Engineer: The target is a putative short chain dehydrogenase/reductase family oxidoreductase from Gammaproteobacteria, possibly just one domain of it.

Target sequence: MKGIVVITGAASGIGAAVVKTELTQAKRHIVAIDIDEAGLDCIKQSLTADEKERITFCCIDLTDINAMQAAVSGFCCRGDGVDKIIISHALSNENQIDQQSVWDRVLDVNLHSTQRFLAALEPHINIHGRVVILSSVLGKAGKVSNSAYCVSKHGLLGLVKSLALDWAPRKITVNAVMPCWVDTPMLRRELAPQADALGITVDRMIRQIKKRIPLKQLVKDSDVADTIAFLTSSSAAMITAQGIVIDGGFGCGV

Starting nanobody (VHH), numbered sequentially along the chain: QVQLQESGGGLVQAGGSLRLSCAASGRIFGILIMAWFRQTPGKEREFVAAIMWDFDLTLYADSVKGRLTISRGNAKNTVSLQMNVLKPDDTAVYYCAAVRKLGGEWSQYWGQGTQVTVSS

What is the site like?

Analyst: It combines helical residues, mostly between E190 and R212, with loops carrying E94, K143 and W181. The structures and outcomes here are all computed predictions, with no binding measurements behind them. The starting nanobody has no reliable pose and is our first reference, the best design so far.

Engineer: What does D54E do in the nanobody's CDR2?

Analyst: Without a settled pose, D54 has no contacts to assign. Predicted binding is essentially unchanged. The longer glutamate rests against the target's K143, to no evident benefit, so D54 stays.

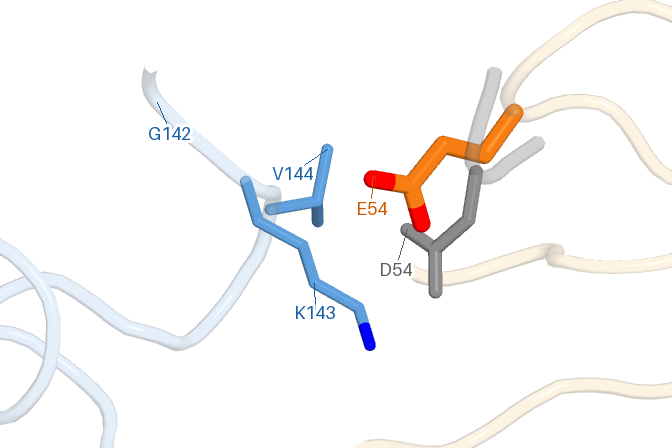
D54E near target G142, K143 and V144, with the old side chain gray, the new one orange and target residues blue. The close-ups each come from a single predicted structure, whose polar contacts are dashed; the description keeps to bonds found in a majority of the models.

Engineer: And G103R, in CDR3?

Analyst: G103 likewise has no dependable contacts. The modelled interaction gets stronger, and this variant becomes the reference. The arginine lies against target Q96 and forms a salt bridge with D98, probably giving CDR3 an anchor that glycine, lacking a side chain, cannot.

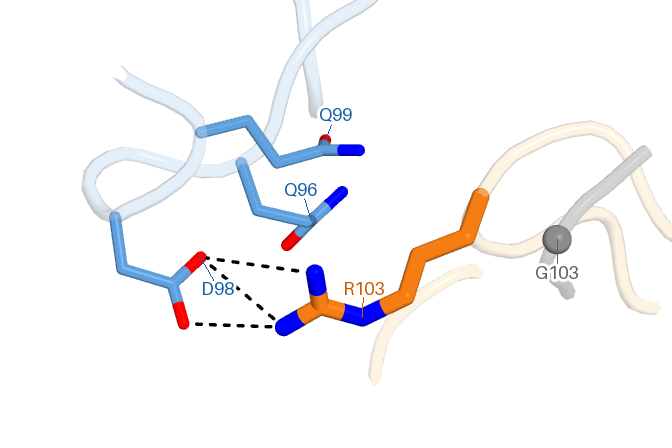
G103R beside target Q96, D98 and Q99.

Engineer: What about I33A in CDR1?

Analyst: I33 sits against target Q194 and L198. Predicted binding is sharply reduced, and the change is dropped. No reliable pose remains, which suggests that alanine is too small to fill the space against that helix.

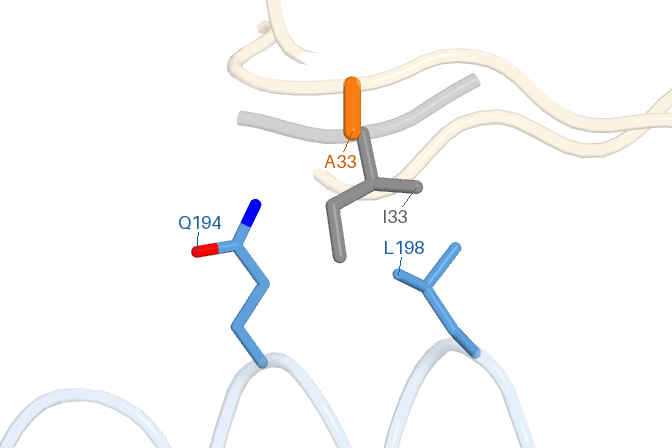
I33A with target Q194 and L198.

Engineer: How does L57I fare in CDR2?

Analyst: L57 contacts target W181 and R212. With isoleucine, predicted binding is improved, so the change is kept. I57 meets Q208, I209 and R212, while the nanobody's L32 gains contact with Q194. The two side chains are equally large, so branching nearer the backbone may simply fit this surface better.

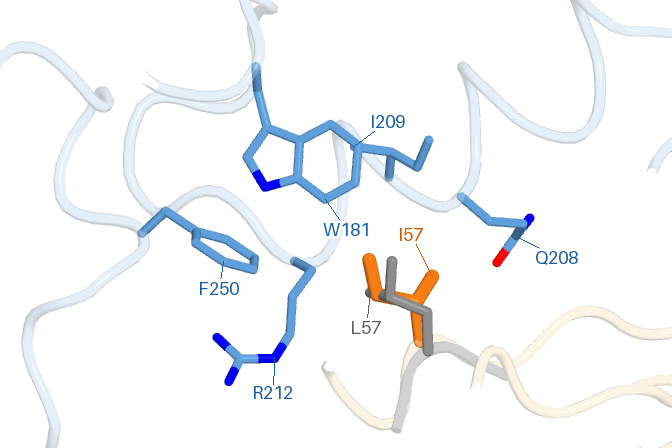
L57I among target W181, Q208, I209, R212 and F250.

Engineer: Suppose I33L, A35K and L59W come together.

Analyst: In CDR1, I33 leans on target Q194 and L198, and A35 grazes L198. In CDR2, L59 lies on M205 and Q208. The modelled interaction gets much weaker, and the reference stands. There is no trustworthy pose. A charge beside L198 or a bulky ring beside M205 could disrupt packing, but no single change can be blamed.

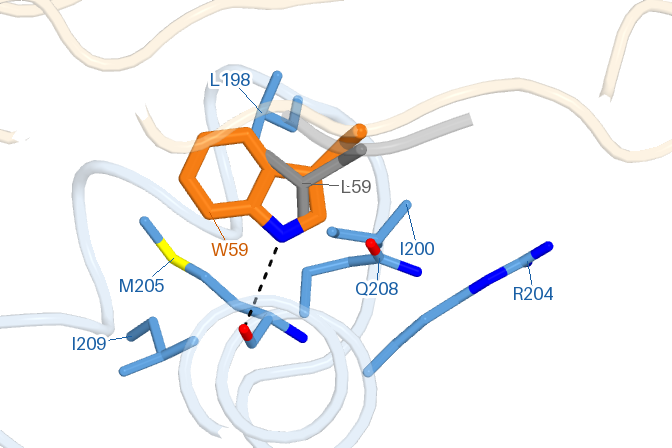
L59W with target L198, I200, R204, M205, Q208 and I209.

Engineer: What happens with I57Y?

Analyst: I57 nestles against target Q208, I209 and R212. Tyrosine greatly reduces predicted binding, so isoleucine stays. The variant finds no settled pose, plausibly because the large ring does not fit where a compact side chain does.

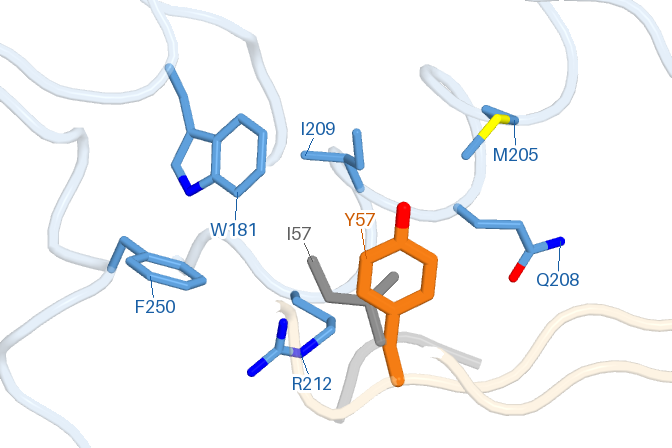
I57Y with target W181, M205, Q208, I209, R212 and F250.

Engineer: Take G30T in CDR1 with D54P and F55V in CDR2.

Analyst: G30 has no consistent target contact, D54 brushes K143, and F55 rests on W181 and F250. Predicted binding is heavily reduced, and none of these is kept. T30 only skims Q96 and S145, and P54 makes no steady contact. V55 retains F250 and adds a backbone hydrogen bond to R212, but leaves W181, and the nanobody's L32 loses Q194. Those losses may matter, though the changes cannot be separated.

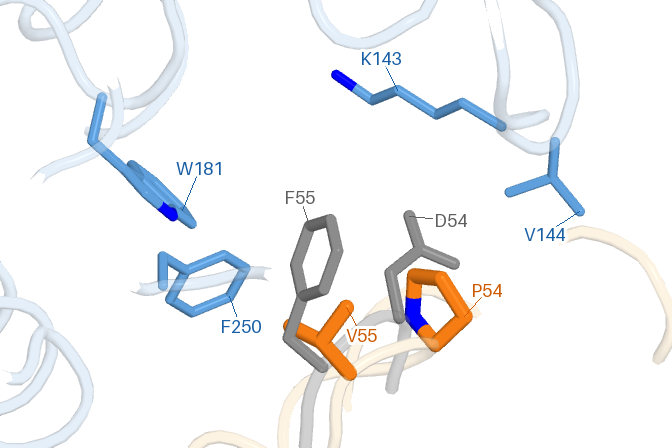
F55V and D54P near target K143, V144, W181 and F250.

Engineer: How about F55A and T58P in CDR2, with K101L in CDR3?

Analyst: F55 lies on target W181 and F250, and T58 just reaches Q208. K101 rests on E94 and forms salt bridges with E94 and E190. The modelled interaction gets stronger, making this the new reference. A55 keeps W181, P58 meets R212, and L101 still contacts E94. Elsewhere in the nanobody, D56 gains a backbone hydrogen bond to R212, R103 gains one to E94 along with contact to Q99, and I57 gives up Q208. The loops may settle better overall despite the lost salt bridges, but no change can take the credit alone.

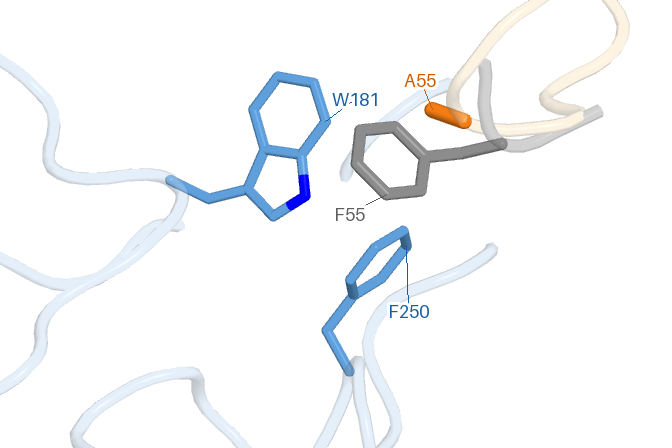
F55A beside target W181 and F250.

Engineer: What does I57L do in this background?

Analyst: I57 now touches target W181, I209 and R212. Predicted binding is greatly reduced, so I57 remains. The variant has no reliable pose, although leucine allowed one earlier. Isoleucine wins both comparisons, and the altered CDR2 may be more demanding about shape.

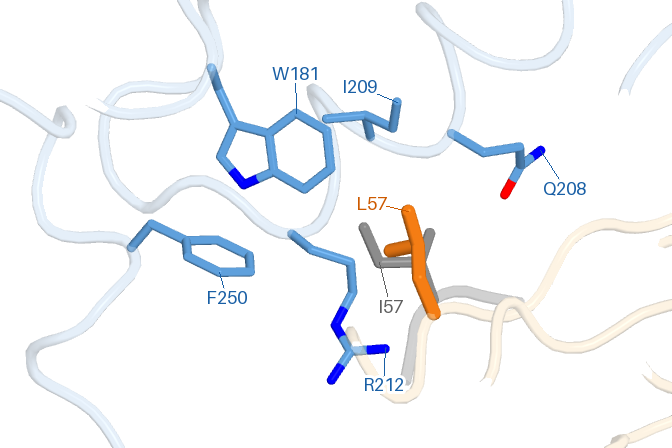
I57L among target W181, Q208, I209, R212 and F250.

Engineer: And Q108Y in CDR3?

Analyst: Q108 hydrogen bonds to the backbone of target A197. Predicted binding is about the same, and the reference keeps glutamine. Y108 lies against A197, and the nanobody's F29 picks up V144, so added packing may offset the lost hydrogen bond.

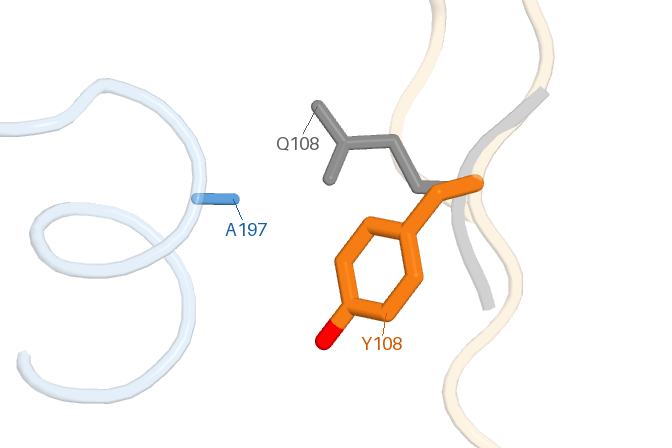
Q108Y next to target A197.

Engineer: What comes of R103Y?

Analyst: R103 has a salt bridge with target D98, a backbone hydrogen bond to E94, and contact with Q96 and Q99. The modelled interaction holds roughly steady, and arginine stays. Tyrosine covers Q96, D98 and Q99 and hydrogen bonds to D98. Reach and a hydrogen bond donor seem to matter more here than positive charge.

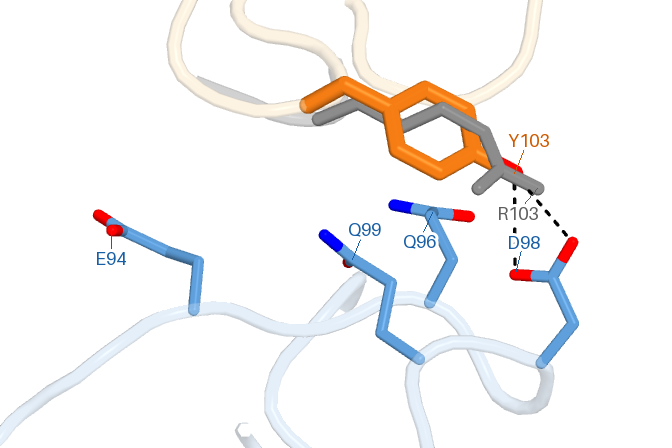
R103Y with target E94, Q96, D98 and Q99.

Engineer: Consider I33S, A55Q and L59H together.

Analyst: I33 contacts target Q194 and L198, A55 contacts W181, and L59 contacts M205 and Q208. The modelled interaction gets far weaker, and the variant is set aside. It has no dependable pose. Each change puts a polar group in place of nonpolar packing, a likely cost, though their shares are unknown.

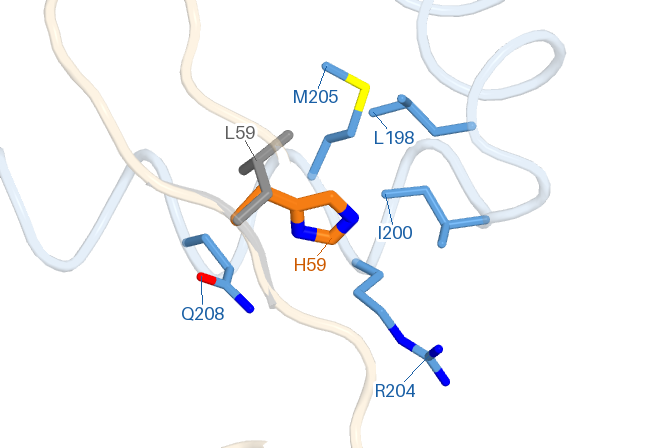
L59H, with the variant laid onto the earlier design's pose, near target L198, I200, R204, M205 and Q208.

Engineer: What about D56T and I57L in CDR2, plus G104A in CDR3?

Analyst: D56 makes a backbone hydrogen bond to target R212, G104 makes one to E94, and I57 sits against W181, I209 and R212. Predicted binding is steeply reduced, leaving the reference in place. No reliable pose emerges. I57L does that by itself, so this says little about the other changes.

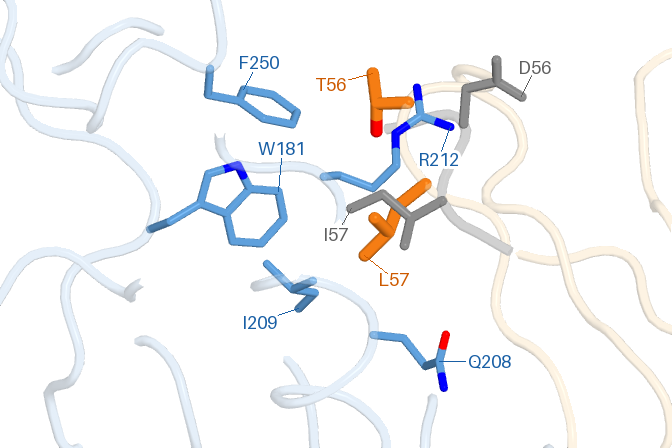
I57L and D56T near target W181, Q208, I209, R212 and F250.

Engineer: How does D54V turn out?

Analyst: D54 lightly touches target K143 and V144. Predicted binding is reduced, so aspartate stays. Valine brushes the same residues, while the nanobody's R103 loses its backbone hydrogen bond to E94. An acid near K143 may help, which would fit glutamate being tolerated, but the local contacts don't explain the drop.

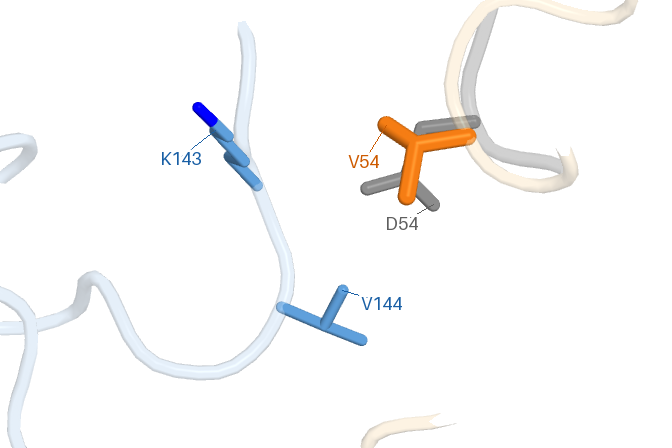
D54V beside target K143 and V144.

Engineer: And G30N and L32I in CDR1, with P58V in CDR2?

Analyst: G30 grazes target V144 and S145, L32 rests on Q194, and P58 on R212. The modelled interaction gets much weaker, and the changes are discarded. N30 hydrogen bonds to Q96 and S145 and contacts V144, I32 keeps Q194, and D54 gains a hydrogen bond to V144's backbone. However, V58 leaves R212 and only skims Q208, while R103 and G104 lose their backbone hydrogen bonds to E94. The new contacts may come at the price of more valuable ones.

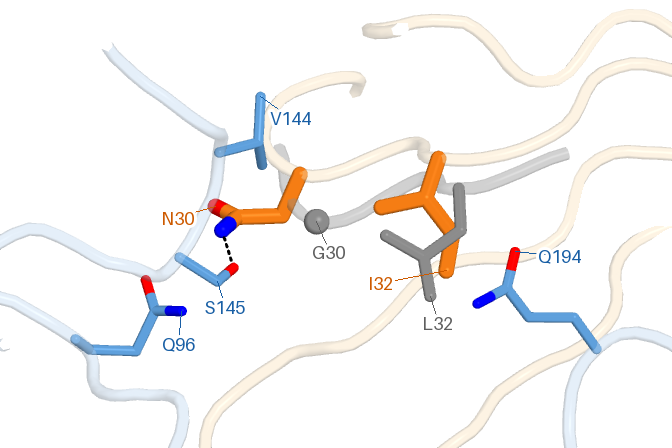
G30N and L32I with target Q96, V144, S145 and Q194.

Engineer: What does I33K do?

Analyst: I33 still lies against target Q194 and L198. Predicted binding is greatly reduced, and isoleucine is retained. The pose is no longer reliable, probably because lysine brings a charge into a spot that relies on close nonpolar packing.

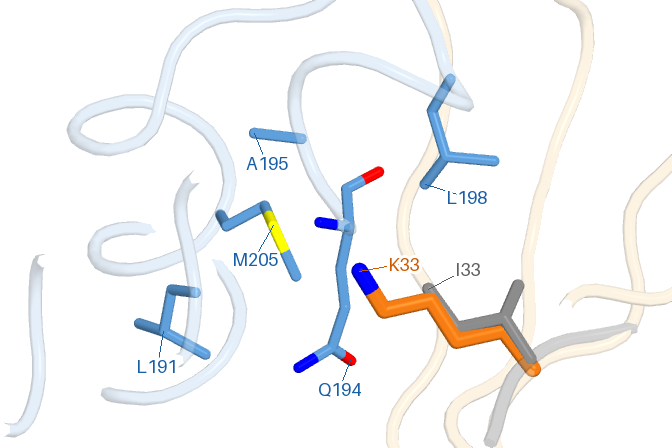
I33K, with the variant laid onto the earlier design's pose, near target L191, Q194, A195, L198 and M205.

Engineer: Which design is best overall?

Analyst: The one carrying F55A, L57I, T58P, K101L and G103R. Its predicted binding is greatly improved over the start, though confidence in the interface is only moderate.

Final sequence: QVQLQESGGGLVQAGGSLRLSCAASGRIFGILIMAWFRQTPGKEREFVAAIMWDADIPLYADSVKGRLTISRGNAKNTVSLQMNVLKPDDTAVYYCAAVRLLRGEWSQYWGQGTQVTVSS

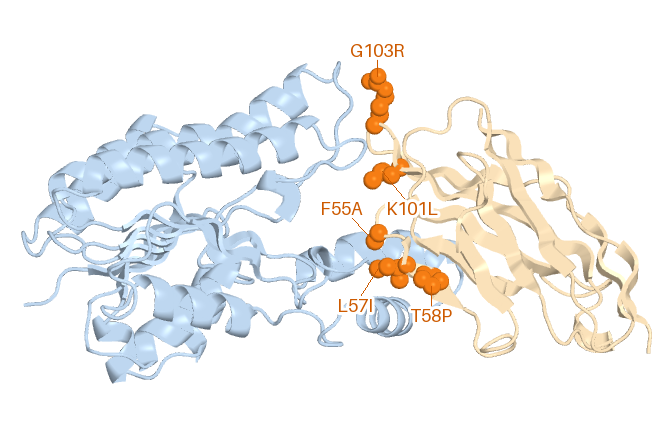
The whole final complex, with the target pale blue, the nanobody pale orange and side chains that differ from the start as orange spheres.

Engineer: So what does this target want from a binder?

Analyst: The predictions favor nonpolar packing on its helices. Target L198 is covered by the nanobody's I33 and A50 and by framework F37 and F47, while M52 and L59 meet M205. Isoleucine is favored at 33, and at 57 against W181, I209 and R212. Alanine at 55, proline at 58 and leucine at 101 are supported only as a set.

Polar contacts complete the interface. The nanobody's D56 and Y60 make backbone hydrogen bonds to R212 and Q208, D62 pairs with R204, and R103 and G104 make backbone hydrogen bonds to E94. Position 103 suits a long donor toward D98, either arginine or tyrosine, and 108 accepts glutamine or tyrosine.

The predictions argue against shrinking or charging 33, against leucine or tyrosine at 57, and against valine at 54. More tentatively, they discourage bulky or polar replacements at 59, and new CDR1 contacts that cost CDR3 its hold on E94.